The starting design is an antibody Fv directed at the B5 domain of the phenylalanine--tRNA ligase beta subunit from Chlamydia muridarum. Structures and binding outcomes alike come from computed interfaces, and none is measured. Numbering is sequential along each chain.

Target: SDPLSLNIRPKTLKRLLDLSLSPSEIAEKLSPLGFQTIAEESSVRVEVPLYRHDIQEETDLVEEICRTTPFVQKTQKILP

Starting design: VH: EVQLVQSGAEVKKPGASVKVSCKASGYTFTYDTMHWVRQAPGQGLEWIGGIYLPNGVAFYRRKFQGRVTMTADTSTSTVYMELSSLRSEDTAVYYCARFGIIDDPDDNYWGQGTLVTVSS VL: DVQVTQSPSSLSASVGDRVTITCRSSQSLETFSKIYRLSWYLHKPGKAPQLLIYEASTRASGVPDRFSGSGSGTDFTLTISSLQPEDFATYYCQQKKNKIRTFGQGTKVEIK

Backbone model:
């Protein structure tokens, strides 16, 4: 069957992890993990390897970046 | 202003199909999933499924697999949900909804609801 | 699919009461980021559901301070510290896992 195609956006990473990354920087973080990536103007198209059954949506990719990025701020997302 | 405007109420007989539309305005249509939720009389909210707009791929709760089809028309910013083989228990108000990227309140919007009545 | 159970199914309360509603997921919502995809909605007849709490504990814009959410893993709680007349409604938790969204069965809060 066909690999799953997802988009991940700099806006999502900024919102969830307080990380400011360009599409190309996002692609650079995901490619070593086995994802095929195409950086677009405001997002990254990501082809998910068939063996990664745990990756089903944009936020799963955010978790991968969080897991593999040193110095990610540990502050929980608590708004006033 | 973000708005989700749904098509009008429908009355159907058992065994028929219904197609409900949801037209979006006031935001960038193609970055998110559009979801469908229903509420039968006297019952709670029930998620039916969604369509991931960047790639047009729909996903459904197992209960509805095989009876529901979700599609999108990006040129008109409209999403459709078609439910087939209707039964009386499908009588409900059907909502389209955006929950946003991460359930973000700035992207949490619901349509006005569409009453679908299935009666013989 | 993940199952979500709310407790209680209904309750009677007076204005000013403290109300607590719980939501339990059959699978853990724990994540590496500690961002729990668990939301709380208020729903009144004839109106669309209104988001109250997202990410388990974050109040949506314009939601009064009397609403708070807490929890982690499988167990989550919505608390209304001092019930107001406009708070009599049905409350739903909604959780998201593996693209699937699941609402709890709802908790109807009625005037005593």
């Amino acid at each position: 069957s066909d690999p799953l195609s997802l988009n991940i956006r700099p806006k999502t990473l900024k919102r969830l992890l307080d990380l400011s990354l360009s599409p190309s920087e996002i692609a650079e973080k995901l490619s070593p993990l086995g994802f095929q990536t195409i950086a677009e103007e405001s997002s990254v198209r990501v082809e998910v390897p068939l063996y990664r059954h745990d990756i089903q949506e944009e936020t799963d990719l955010v978790e991968e970046i969080c897991r593999t990025t040193p110095f990610v701020q540990k502050t929980q997302k608590i708004l006033p | 202003e973000v708005q989700l405007v749904q098509s009008g109420a429908e009355v159907k007989k058992p065994g028929a199909s219904v197609k409900v539309s949801c037209k979006a305005s006031g935001y960038t249509f193609t970055y998110d999933t559009m979801h469908w939720v229903r509420q039968a009389p006297g019952q709670g909210l029930e998620w039916i499924g969604g369509i991931y707009l960047p790639n047009g791929v729909a996903f459904y709760r197992r209960k509805f697999q095989g009876r529901v089809t979700m599609t999108a028309d990006t040129s008109t910013s409209t999403v459709y949900m078609e439910l087939s083989s209707l039964r009386s228990e499908d009588t409900a108000v059907y909502y389209c909804a955006r929950f946003g990227i991460i359930d973000d309140p700035d992207d949490n919007y619901w349509g006005q609801g569409t009453l679908v009545t299935v009666s013989s | 699919d993940v199952q979500v159970t709310q407790s209680p199914s209904s309750l009677s309360a007076s204005v000013g009461d403290r109300v607590t509603i719980t939501c339990r997921s059959s699978q853990s919502l724990e994540t590496f980021s500690k961002i729990y995809r668990l939301s709380w909605y208020l729903h009144k007849p004839g109106k669309a559901p209104q988001l109250l709490i997202y990410e388990a504990s974050t109040r949506a814009s314009g939601v009064p301070d009397r609403f708070s959410g807490s929890g982690s893993g499988t167990d989550f709680t919505l608390t209304i510290s001092s019930l107001q007349p406009e708070d009599f409604a049905t409350y739903y938790c909604q959780q998201k896992k593996n693209k699937i969204r699941t609402f709890g069965q709802g908790t109807k809060v009625e005037i005593k």

Heavy Tyr31, Tyr52 and Asn55 lie along the target's Ser5 to Arg9 segment, while aspartates in CDR-H3 pair with target Lys11 and Arg15. The light chain covers a more acidic surface, with CDR-L1 gathered around target Glu63 and CDR-L3 meeting target Glu57. Each variant is compared with the best design so far, called the parent sequence.

## Light R59L

Light Arg59, in CDR-L2, has no lasting contact with the target. Its substitution by leucine is predicted to be tolerated, without gain, and the parent sequence stands. Leucine makes no stable contact either, which probably explains why removing the charge matters so little.

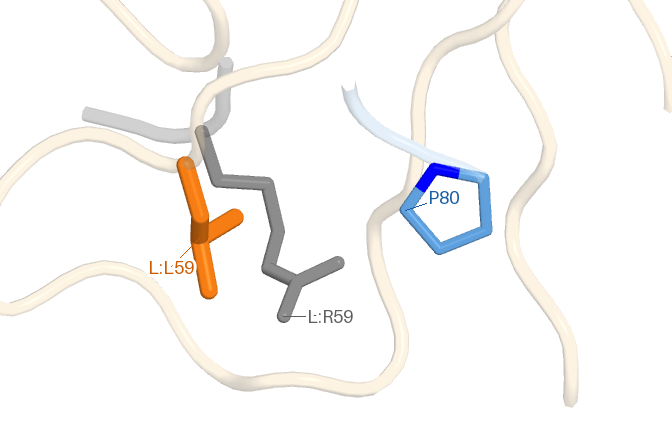
Light R59L with target Pro80, showing the old side chain in gray, the new one in orange and the target residue in blue. The close-ups each come from a single predicted structure, whose polar contacts are dashed; some don't hold up in repeat predictions, and the text doesn't count them.

## Heavy D106E

This substitution lengthens heavy Asp106, a CDR-H3 residue that only grazes target Arg15. By the score, the variant is level with the parent sequence, and it is not retained. Glutamate reaches far enough to form a salt bridge with that arginine, but the cost of ordering and desolvating a flexible side chain may cancel the benefit.

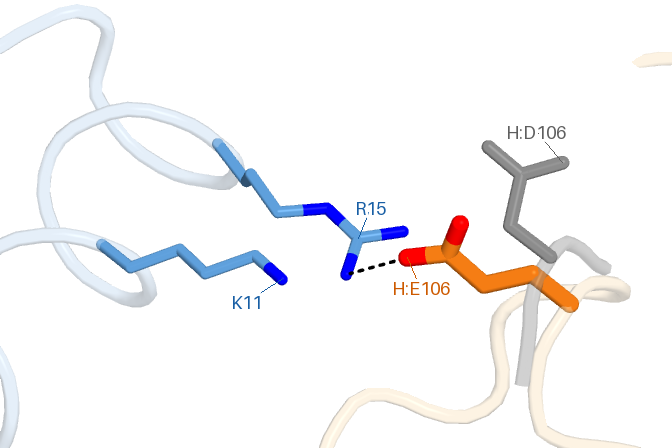
Heavy D106E with target Lys11 and Arg15.

## Light K99R

Light Lys99, in CDR-L3, rests against target Gln56 and Glu57 and hydrogen-bonds to the latter through its backbone. Arginine here is predicted to be advantageous and enters the parent sequence. It keeps the backbone bond but loses the packing, and light Arg37 gives up its hydrogen bond to target Thr59. A positive charge plausibly suits this acidic surface, but the contacts do not explain the gain.

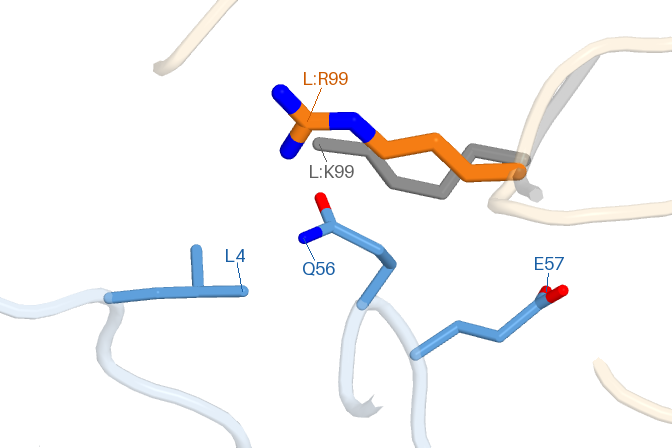
Light K99R with target Leu4, Gln56 and Glu57.

## Light T31I

Isoleucine replaces light Thr31, which sits against Glu63 in a target helix. The variant is far less likely to bind, by the model, and is discarded. No reliable pose emerges, so its contacts cannot be described. Both residues are beta-branched, which suggests that the lost hydroxyl or the extra nonpolar bulk is unwelcome beside a carboxylate.

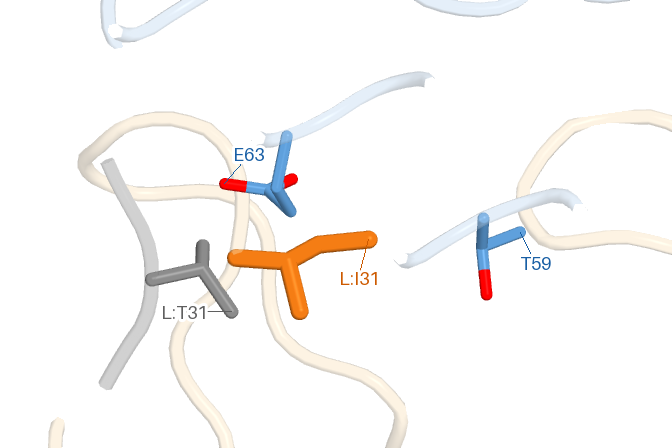
Light T31I, laid onto the earlier design's pose, with target Thr59 and Glu63.

## Heavy D107T

Heavy Asp107 pairs with target Lys11 in the starting design, but in the parent sequence it merely brushes target Arg15. Threonine is inferior by the score and is not kept. It finds no steady partner, and light Arg99 loses its backbone bond to target Glu57. The aspartate may help through general attraction to the target's basic helix, even without a fixed ion pair.

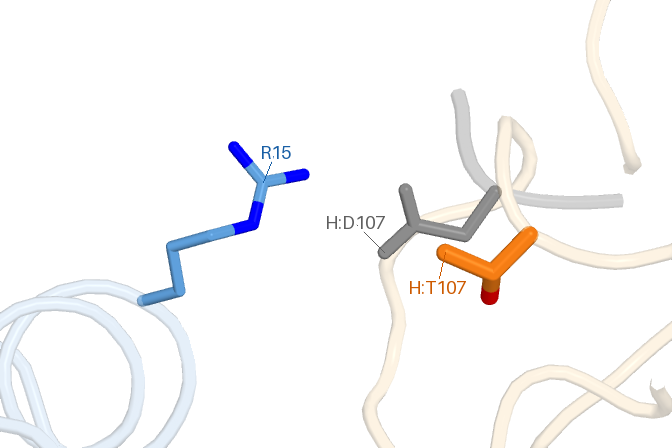
Heavy D107T with target Arg15.

## Light K96S

Light Lys96, here shortened to serine, lies against target Glu57 and forms a salt bridge with it. The substitution is predicted to be severely damaging, so lysine stays. Serine holds no target contact, the pose shifts, and light Thr31 and Phe32 lose their contacts with target Glu63. The lysine may therefore help to orient the light chain over the acidic patch.

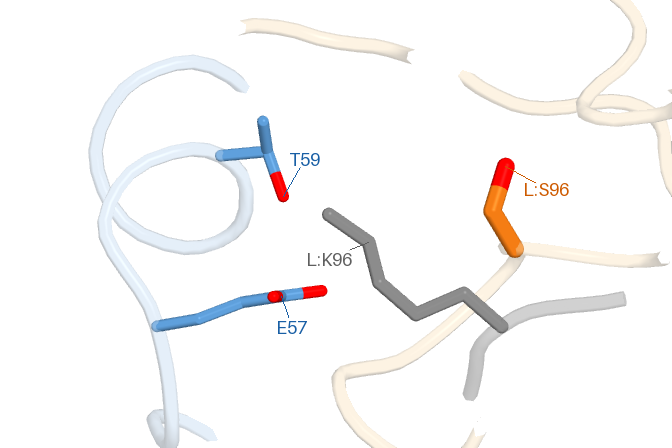
Light K96S with target Glu57 and Thr59.

## Light F32R

Light Phe32 leans on target Arg67 while its backbone bonds to target Glu63. With arginine in its place, the model finds binding much less likely, and the variant is rejected. The new side chain lies close to target Arg67, the pose moves, and contacts made by heavy Asn55 and light Lys96 disappear. Exchanging aromatic packing for repulsion between like charges is the probable cause.

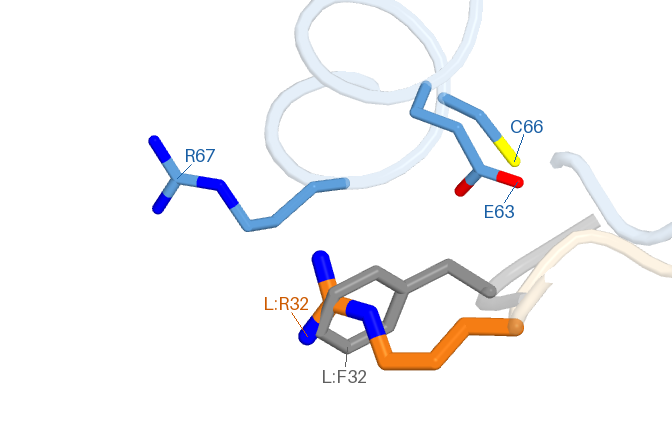
Light F32R with target Glu63, Cys66 and Arg67.

## Light Y36V

Valine replaces light Tyr36, a CDR-L1 residue without a persistent target contact. The result is inferior by the score and is set aside. Valine also stays out of the interface, yet light Thr31 and Arg37 gain polar contacts while light Lys96 leaves target Glu57. The effect appears indirect, perhaps because the ring supports the shape of the loop.

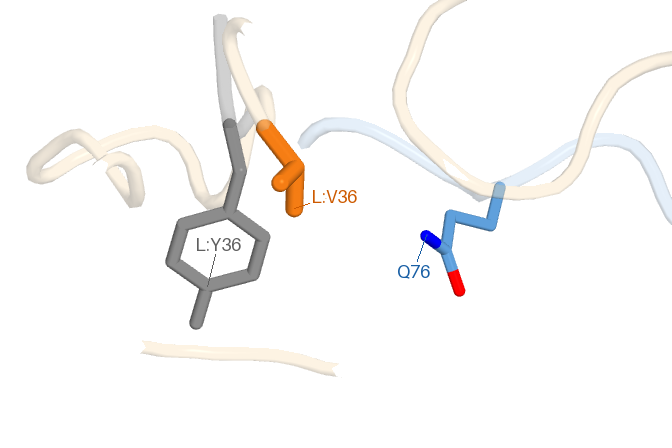
Light Y36V with target Gln76.

## Light T31K

Light Thr31, still resting on target Glu63, now becomes lysine. This is predicted to be damaging, though less so than isoleucine, and threonine remains. Lysine forms salt bridges with target Asp60 and Glu63, while light Arg99 loses its backbone bond to target Glu57. Since both larger residues fare worse, compactness may matter more here than complementary charge.

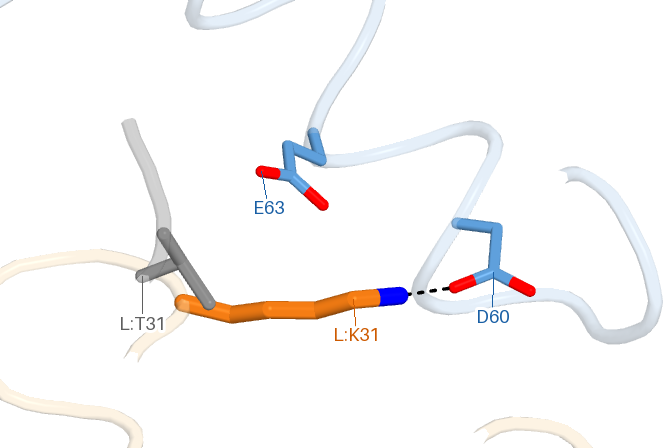
Light T31K with target Asp60 and Glu63.

## Light I35Y

Light Ile35 makes a hydrophobic contact with target Leu16. The tyrosine variant is less likely to bind, by the model, and is dropped. Its ring keeps that contact and also reaches target Thr59, so lost packing cannot account for the result. A bulky side chain with a polar tip may simply fit less comfortably.

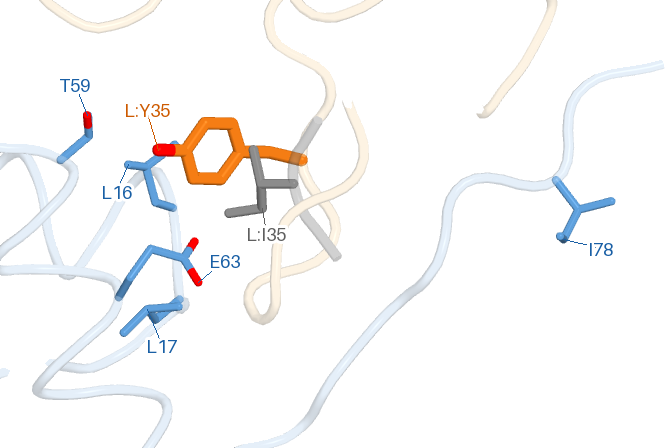
Light I35Y with target Leu16, Leu17, Thr59, Glu63 and Ile78.

## Heavy N108D

Heavy Asn108, in CDR-H3, has no regular partner on the target. Converting its amide to a carboxylate gives a variant that is superior by the score and becomes the parent sequence. Aspartate likewise makes no stable contact, but light Arg101 replaces light Lys96 as the salt-bridge partner of target Glu57. The benefit may arise from this rearrangement or from a more negative loop facing the target's basic helix.

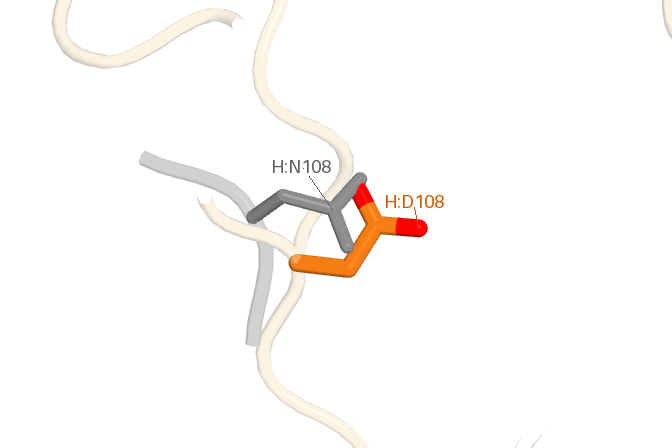
Heavy N108D, with no target residue near enough to be drawn.

## Light N98K

Light Asn98, in CDR-L3, skims target Asp54, Gln56, Glu57 and Asp60. Lysine makes the design more likely to bind, by the model, and is carried forward. It has only a glancing contact with target Glu57. Elsewhere, heavy Ile102 settles against target Arg9, and heavy Asp32 approaches the like-charged target Glu58. Longer-range attraction between the lysine and the acidic patch is a plausible reason for the gain.

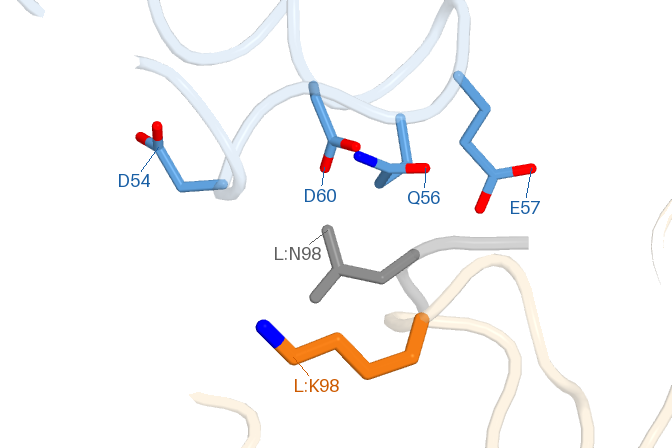
Light N98K with target Asp54, Gln56, Glu57 and Asp60.

## Light S33H

Light Ser33 hydrogen-bonds to target Glu63 through both backbone and side chain. Histidine at this position is far inferior by the score and is not adopted. Both bonds vanish as the ring lies against target Gln76, and light Phe32 and Ile35 lose their respective packing with target Arg67 and Leu16. Histidine is probably too large for the arrangement that serine allows.

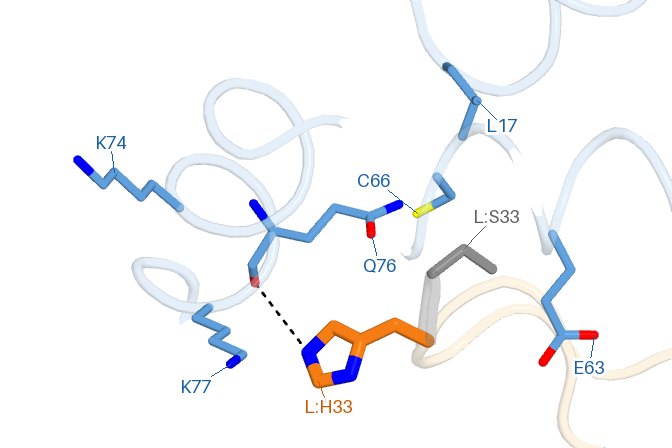
Light S33H with target Leu17, Glu63, Cys66, Lys74, Gln76 and Lys77.

## Light R37L

In the parent sequence, light Arg37 lies against target Thr59. Leucine is predicted to be damaging, and arginine is retained. The shorter side chain keeps no target contact, and heavy Asp32 and Ile102 both release target Arg9. Arginine's reach and its charge near the acidic patch may each contribute, but this variant cannot separate them.

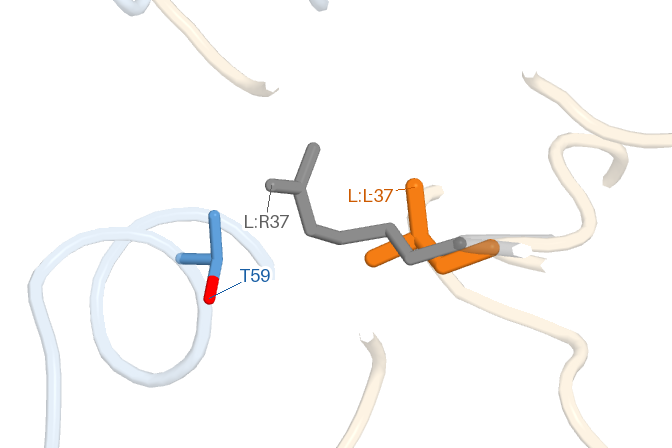
Light R37L with target Thr59.

## Light F32Y

This substitution adds a hydroxyl to light Phe32, which now touches target Cys66 and Arg67 and keeps its backbone bond to target Glu63. Binding is about equally likely, by the model, so the parent sequence is unchanged. Tyrosine preserves these contacts, while heavy Asp103 takes over from heavy Asp32 at target Arg9. Together with the arginine variant, this suggests that the aromatic ring is the important feature.

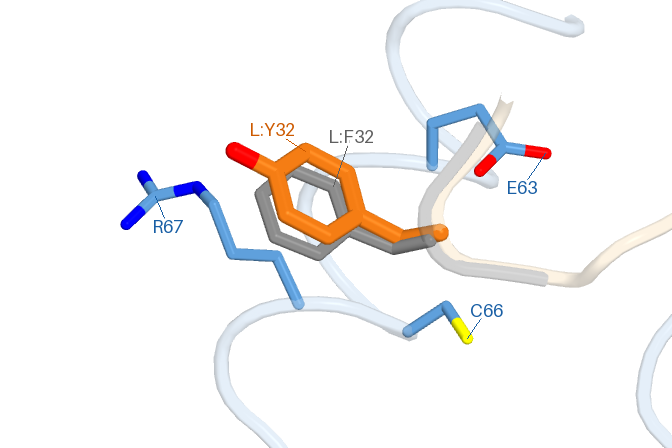
Light F32Y with target Glu63, Cys66 and Arg67.

## Light S33L

Leucine replaces light Ser33, whose backbone and hydroxyl hold target Glu63. The prediction is that this is highly damaging, and serine stays. Leucine meets target Leu16 instead, the hydrogen bonds are lost and the pose shifts. As with histidine, new packing seems a poor exchange for a small residue's close polar fit.

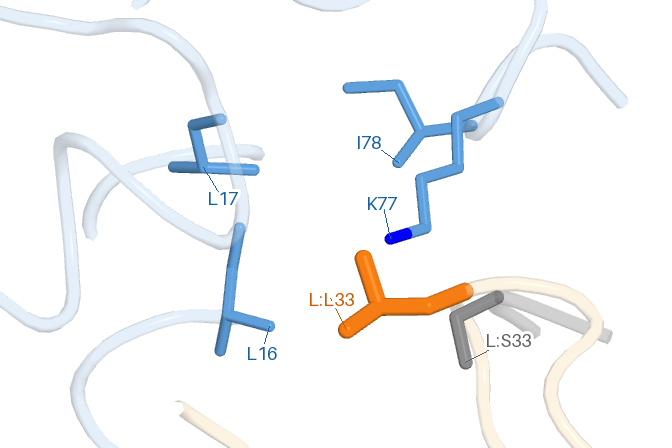
Light S33L, with the old binder laid onto the new pose, beside target Leu16, Leu17, Lys77 and Ile78.

## The final design and the target's preferences

The best design combines light K99R + light N98K + heavy N108D and is far more likely to bind than the starting design, by the model. Its interface is predicted with confidence.

Final design: VH: EVQLVQSGAEVKKPGASVKVSCKASGYTFTYDTMHWVRQAPGQGLEWIGGIYLPNGVAFYRRKFQGRVTMTADTSTSTVYMELSSLRSEDTAVYYCARFGIIDDPDDDYWGQGTLVTVSS VL: DVQVTQSPSSLSASVGDRVTITCRSSQSLETFSKIYRLSWYLHKPGKAPQLLIYEASTRASGVPDRFSGSGSGTDFTLTISSLQPEDFATYYCQQKKKRIRTFGQGTKVEIK

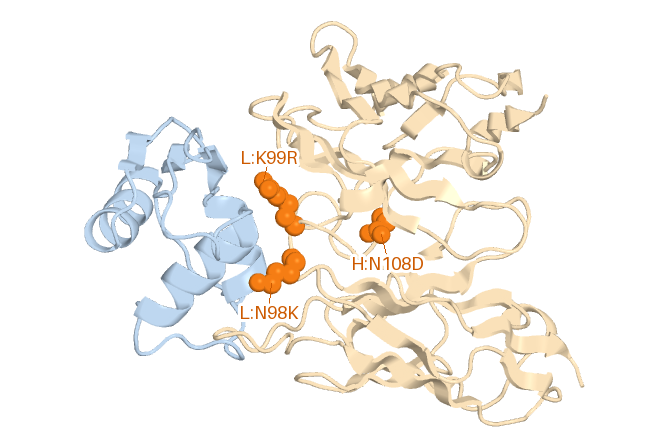
The final complex, with the target in pale blue, the binder in pale orange and the side chains that differ from the start as orange spheres.

The predictions favor a closely fitted CDR-L1 around target Glu63. This means small hydroxyl-bearing residues at light 31 and 33, phenylalanine or tyrosine at light 32 against target Cys66 and Arg67, and isoleucine at light 35 against target Leu16. Heavy Tyr31, Asp32, Tyr52, Asn55 and Ile102 hold the target's Ser5 to Thr12 stretch in the model, although no variant tests them.

They also favor charge matched by region. The acidic patch around target Glu57 suits positive side chains at light 37, 96, 98 and 99, with light Arg101 supplying the final salt bridge. The helix bearing target Lys11 and Arg15 appears to suit an acidic CDR-H3, with aspartate preferred at heavy 107 and 108 even without firm contact.

The predictions argue against bulk at light 31 or 33, a positive charge beside target Arg67, tyrosine at light 35 and valine in place of light Tyr36. An added salt bridge is not in itself a reason to expect tighter binding to this target.